# Mutating a minibinder against a Bradyrhizobium transporter

The target is a transporter from Bradyrhizobium, or possibly one domain of it.

Target sequence: MPDSVYKVIELVGTSSDSWEKAAANAVEQAAKSLRDLRIAEVVKLDMQLDDKGKVEAYRAKLNVSFKFEGS

Starting binder: SFREVKRRARRLVEEARRELKRILRAGSPDMMDEIDRALRRLERRMRRVAGPRAFIVIWLLRMRDGNIKLMVVFRRPGGPQVVFAFNATPNQ

Backbone model:
């Protein structure tokens, strides 16, 4: 067992273009406030459809784990 | 040019991808430190290509099917988002 404490959060990225861009958007935004974050698990990829059945957004759900540095 | 910056960046990411595959395959007790060092080196090399004010993010994404992807996102000031997502799974 590790001697460290880890914090786990969920992020959902969206994109009108692709799942890769959806994940990239989540990663880019998280990096602005969560330093030294290097590894995430992609737990779900899905799509939001409009009322005509066309893709409105691709969505990527990430579980992000990072070491809790303490105060 | 932007096209040349992107081409040079891609080459760096592919080199890092191969290094990460070796680290993951070896599975040493130091693996997480080796990964951290490899990603920090990639960031420095990327910054030399994209410029000192570029926003650069480098993550490993573990997929539900067990595959691992190296994701690199960078953006030069005022420029478009560039995304690389390459397979870094050690047996592929």

All structures and binding changes here are computed rather than measured, reflecting how a predictive model judges each variant's interface.

## The paired strand and its adjoining loop

Candidate 1, I58V/R62L, is predicted to be neutral, so the starting design remains the parent. Binder position 58 only grazes the target with either residue. Leu62 keeps Arg62's backbone hydrogen bonds to target Ala40 and Val42 and adds packing against Ile39. Strands pair through their main chains, which may explain why the arginine is dispensable.

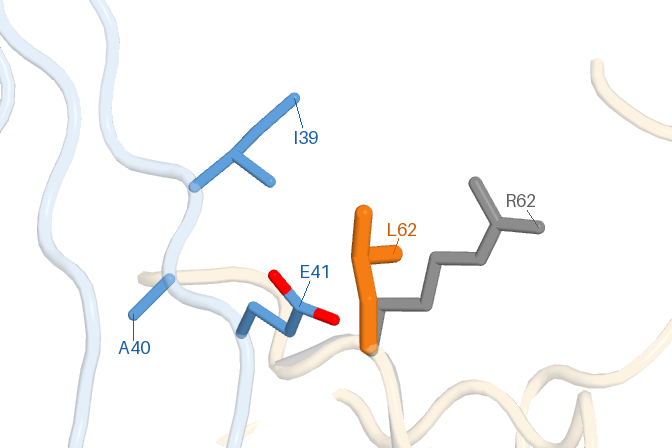
R62L beside target Ile39, Ala40 and Glu41, with the old side chain gray, the new one orange and target residues blue. In every panel, a dashed line is a polar contact in that particular model; only those that persist from model to model count as bonds in the text.

Candidate 2 carries L61F/R64A, and predicted binding is much weaker. In the parent, Leu61 rests on target Val42, while Arg64 lies against target Val43 and hydrogen-bonds to its backbone. The variant cannot be placed reliably, so crowding by the phenyl ring is only a guess.

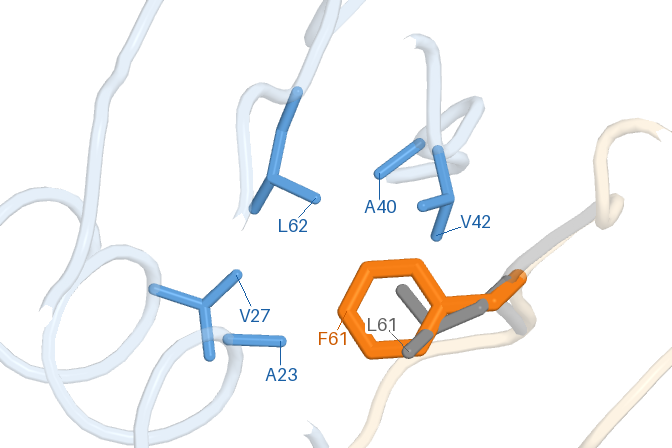
L61F among target Ala23, Val27, Ala40 and Val42.

With L61F/R64V, candidate 3, predicted affinity decreases. Again there is no trustworthy pose to show what becomes of the contacts with target Val42 and Val43. Both this candidate and the previous one introduce Phe61 and remove Arg64, so either change could be responsible.

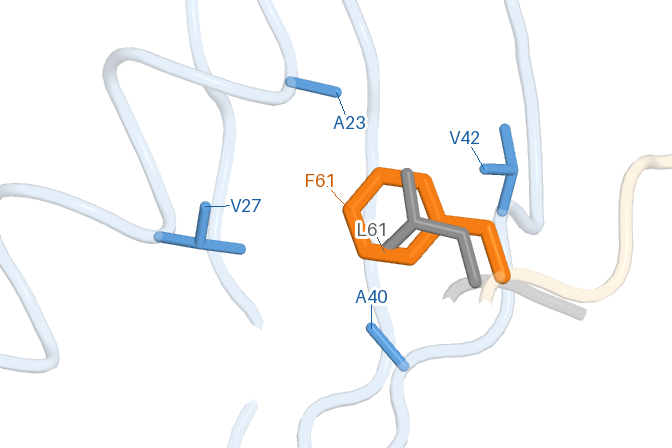
L61F with target Ala23, Val27, Ala40 and Val42.

Candidate 4, L39F/R64P, is predicted to be beneficial and becomes the parent. On the binder's second helix, Phe39 leans on target Arg38 as leucine did. Pro64 trades the arginine's contacts with target Val43 for packing against Val42, and may stiffen the loop. Neither mutation is tested alone, but Arg64 is evidently replaceable, which casts suspicion on Phe61 in the earlier losses.

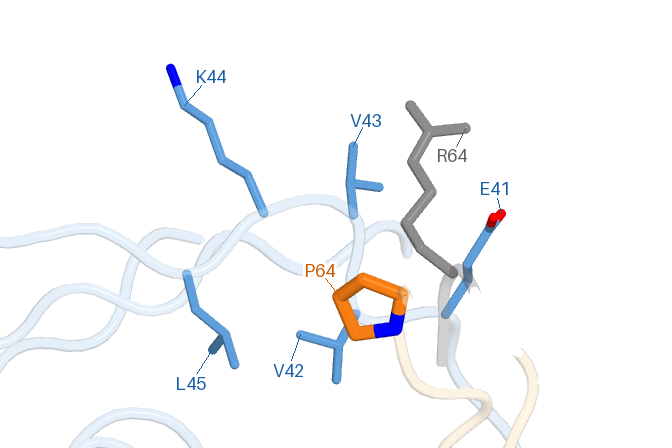
R64P alongside the target segment from Glu41 to Leu45.

## Across the binder's sheet

Candidate 5, L60I/K69I, leaves predicted binding essentially unchanged and is not kept. Ile60 preserves the backbone bonds to target Arg38 and Ala40 and adds contact with Ile39, consistent with isoleucine's liking for strands. On the binder's second strand, Ile69 loses the lysine's glancing contact with target Glu20.

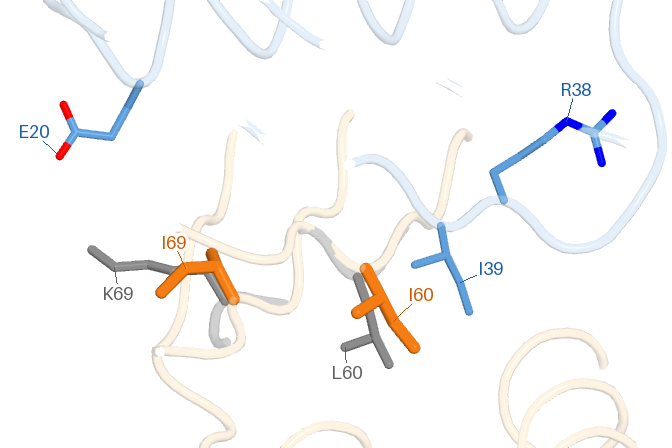
L60I and K69I with target Glu20, Arg38 and Ile39.

For candidate 6, R62L/K69E, predicted affinity falls sharply. No dependable pose emerges, but the parent offers a clue: its Lys69 sits near target Glu20, where another carboxylate could be repelled. Since R62L is tolerated in candidate 1, albeit in a different background, the charge reversal is the likelier cause.

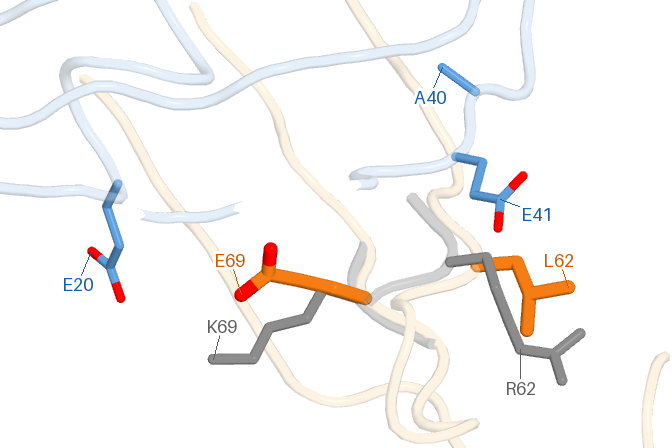
R62L and K69E overlaid on the parent's pose, with target Glu20, Ala40 and Glu41.

Candidate 7 introduces F55E/W59V, and predicted binding is stronger, making it the new parent. Trp59 had reached target Val27, Ala30, Leu37, Arg38, Ala40 and Val64, with a hydrogen bond to the Leu37 backbone. Val59 touches just Val27, Ile39 and Ala40. Glu55 gives up the phenylalanine's packing on target Glu28, Ala31 and Lys32 and brings a like charge near Glu28, while binder Met71 loses target Val27.

These contacts do not explain the gain. Perhaps a compact valine fits more easily between the target's helix and strand, but the two mutations cannot be separated.

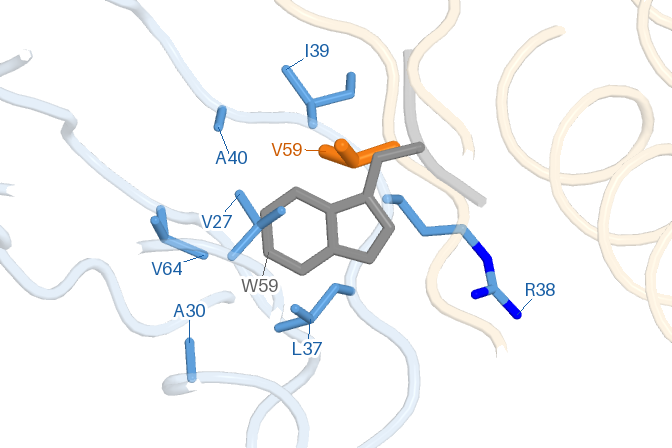
W59V amid target Val27, Ala30, Leu37 through Ala40, and Val64.

Candidate 8, F2D/P64L, is predicted to be neutral. Binder position 2 makes no lasting target contact either way. Leu64 extends the proline's contact with target Val42 to Val43 and Leu45, and the adjoining binder strand also packs more widely. The extra contact brings no evident advantage, so the parent stands.

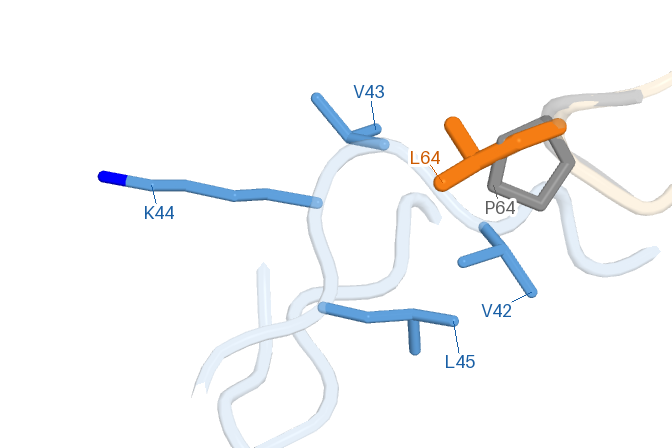
P64L beside target Val42, Val43, Lys44 and Leu45.

## The face against the target helix

Candidate 9, V73I/A85N, is predicted to be strongly deleterious. Binder Val73 lies against target Ala24 and Glu28, whereas isoleucine contacts Ala24 and Val27. Asn85 only brushes target Glu20, on which alanine had packed. Both replacements are larger, suggesting that the sheet has little room for them against the helix, though either could dominate.

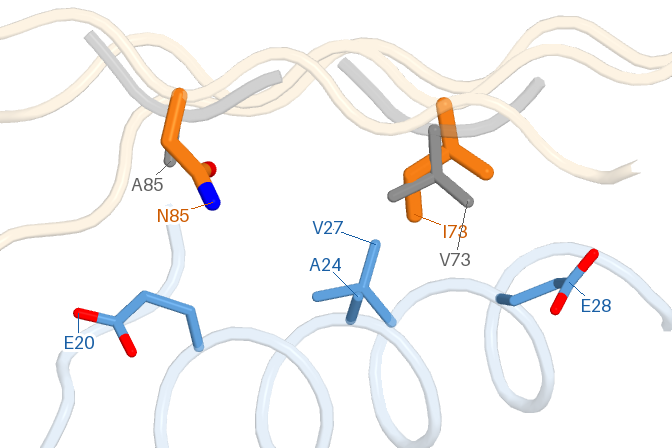
V73I and A85N facing target Glu20, Ala24, Val27 and Glu28.

In candidate 10, P64R/Q81R, predicted binding is far weaker. Binder Gln81 hydrogen-bonds to target Asn25 and Glu28; arginine keeps the first bond and forms a salt bridge with Glu28. Restoring Arg64 shifts the loop's contact from target Val42 to Val43, and binder Leu61 loses Val42 too. Uncovering that hydrophobic residue may cost more than a salt bridge returns, although Arg81 could itself be unfavorable.

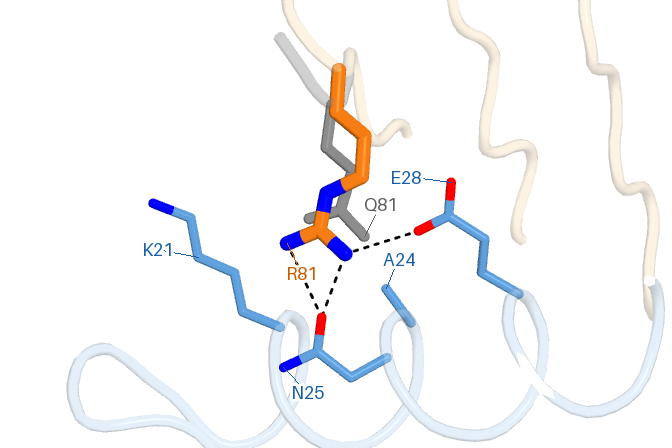
Q81R near target Lys21, Ala24, Asn25 and Glu28.

Candidate 11 makes V57F/R62K, and predicted affinity decreases. Lys62 retains the backbone pairing. Binder Val57 sits on target Val27 and Ala31, but phenylalanine meets Glu28 and Ala31, with binder Met71 picking up Val27. The ring may be too bulky for the valine's hydrophobic niche.

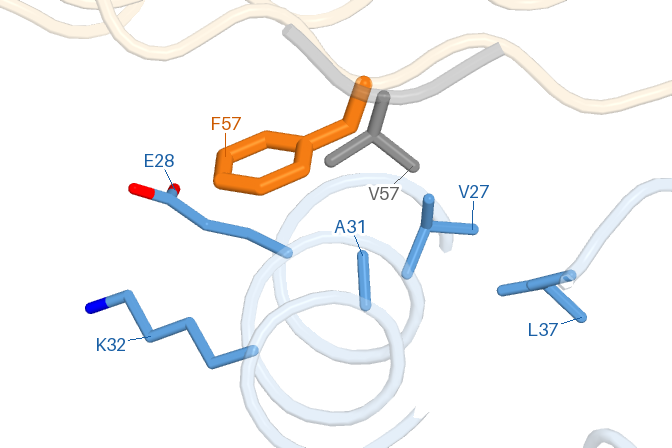
V57F with target Val27, Glu28, Ala31, Lys32 and Leu37.

## Along the target strand from Arg38

Candidate 12, D36N/R40P, has little effect on predicted affinity. The binder's Asp36 forms a salt bridge with target Arg38, which asparagine replaces with a hydrogen bond. Proline removes both binder Arg40's salt bridge to the target's own Asp36 and its like-charge approach to Arg38. These effects may offset one another, or simply be small.

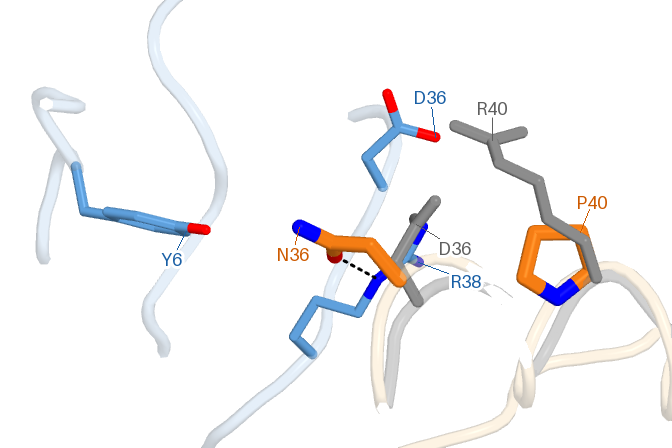
Binder mutations D36N and R40P opposite target Tyr6, Asp36 and Arg38.

The prediction for candidate 13, F39S/P64L, is neutral. Ser39 still touches target Arg38, and Leu64 again spreads across target Val42, Val43 and Leu45. An aromatic ring at binder position 39 therefore seems unnecessary, hinting that the loop change matters more in candidate 4.

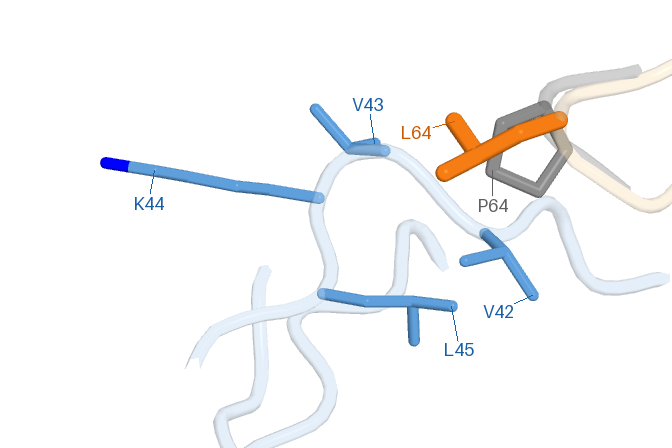
P64L against target residues Val42 through Leu45.

Candidate 14 combines F39S/R62K, and predicted binding holds level. Serine maintains contact with target Arg38, while Lys62 keeps the backbone bonds and adds packing on target Ile39. Tolerance of lysine here points to Phe57 as the trouble in candidate 11.

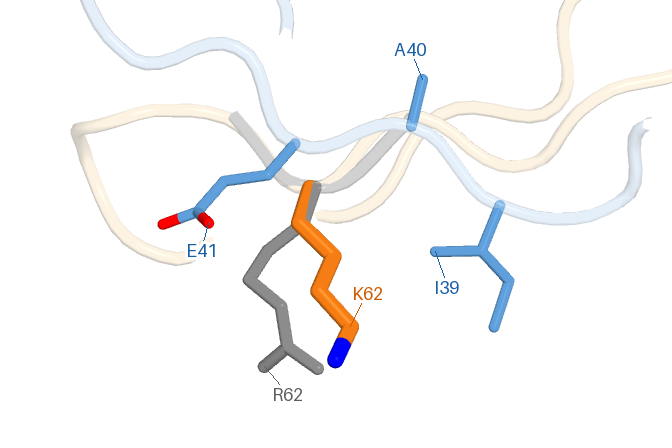
R62K next to target Ile39, Ala40 and Glu41.

Candidate 15, L61A/K69H, is predicted to be deleterious relative to the parent, still candidate 7. Alanine scarcely reaches target Val42, which Leu61 had covered, and His69 loses a marginal contact with target Glu20. Nearby packing rearranges, with binder Met32 leaving target Ile39. Since losing the Glu20 contact is tolerated in candidate 5, the shortened side chain at 61 is the more plausible cause.

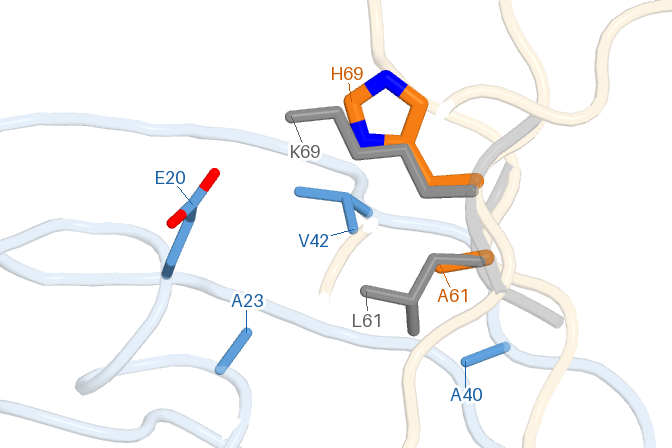
L61A and K69H with target Glu20, Ala23, Ala40 and Val42.

## Around target Ala24 and Glu20

With candidate 16, P64V/V73Q, predicted affinity drops steeply. Val64 keeps target Val42 and adds Val43. Gln73 hydrogen-bonds to the backbone of target Ala24 but loses the packing on Glu28, while binder Val57 and Leu61 lose target Val27 and Val42, respectively. Taken with candidate 9, this suggests that enlarging Val73 unsettles the sheet, although neither candidate isolates it.

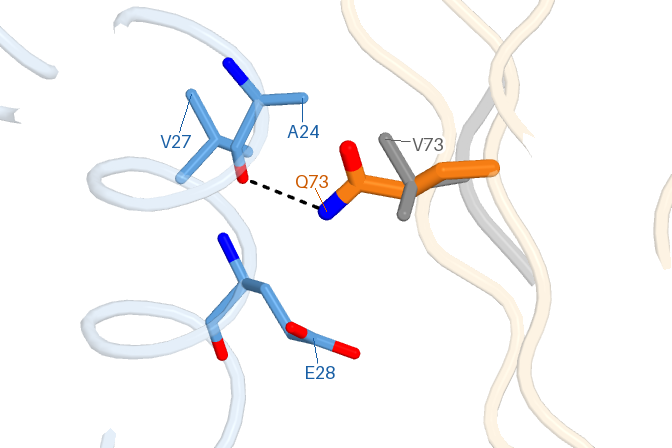
V73Q facing target Ala24, Val27 and Glu28.

Candidate 17, I68T/A85V, is predicted to be neutral and is not carried forward. Binder position 68 has no persistent target contact, and Val85 rests on target Glu20 as alanine did, though binder Val59 slips off target Val27. Position 85 thus accepts a little more bulk, so candidate 9 probably suffers from Ile73 or from asparagine's polarity or shape.

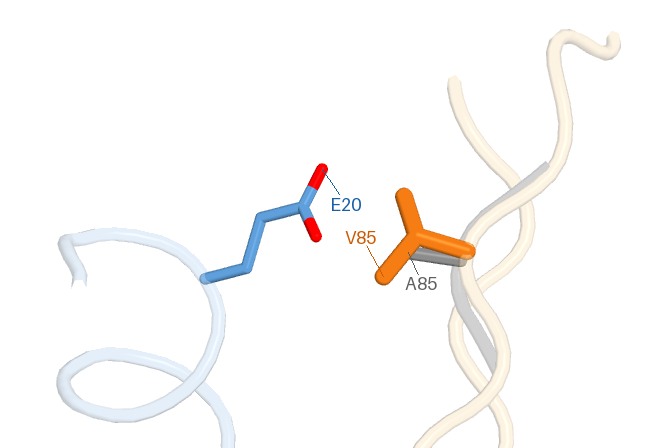
A85V beside target Glu20.

## The interface as a whole

The best design is candidate 7, carrying L39F/F55E/W59V/R64P. Its interface is confidently modelled, and its predicted binding is much stronger than the starting design's.

Final binder: SFREVKRRARRLVEEARRELKRILRAGSPDMMDEIDRAFRRLERRMRRVAGPRAEIVIVLLRMPDGNIKLMVVFRRPGGPQVVFAFNATPNQ

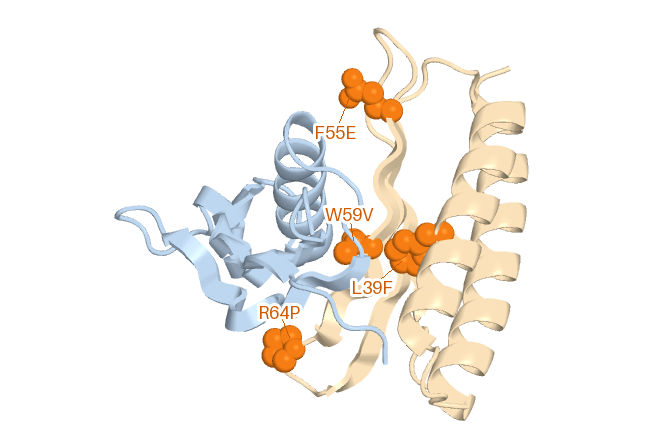
The final complex, with the target pale blue, the binder pale orange and side chains that differ from the start as orange spheres.

The predictions favor a binder that pairs with the target's strand and lays compact side chains against its helix. Binder positions 60 and 62 supply backbone bonds to target Arg38, Ala40 and Val42, and tolerate some side-chain variation. The favored packing uses valines at 57, 59 and 73, alanine or valine at 85, and Leu61 on target Val42, supported by proline or leucine at 64. Binder Arg75 and Gln81 provide polar partners for target Glu28, while the binder's helical positions 36, 39 and 40 appear permissive.

Although the evidence comes from paired mutations, the predictions argue against enlarging binder positions 57 or 73, placing phenylalanine or alanine at 61, introducing arginines at 64 and 81 together, or setting a negative charge at 69 beside target Glu20.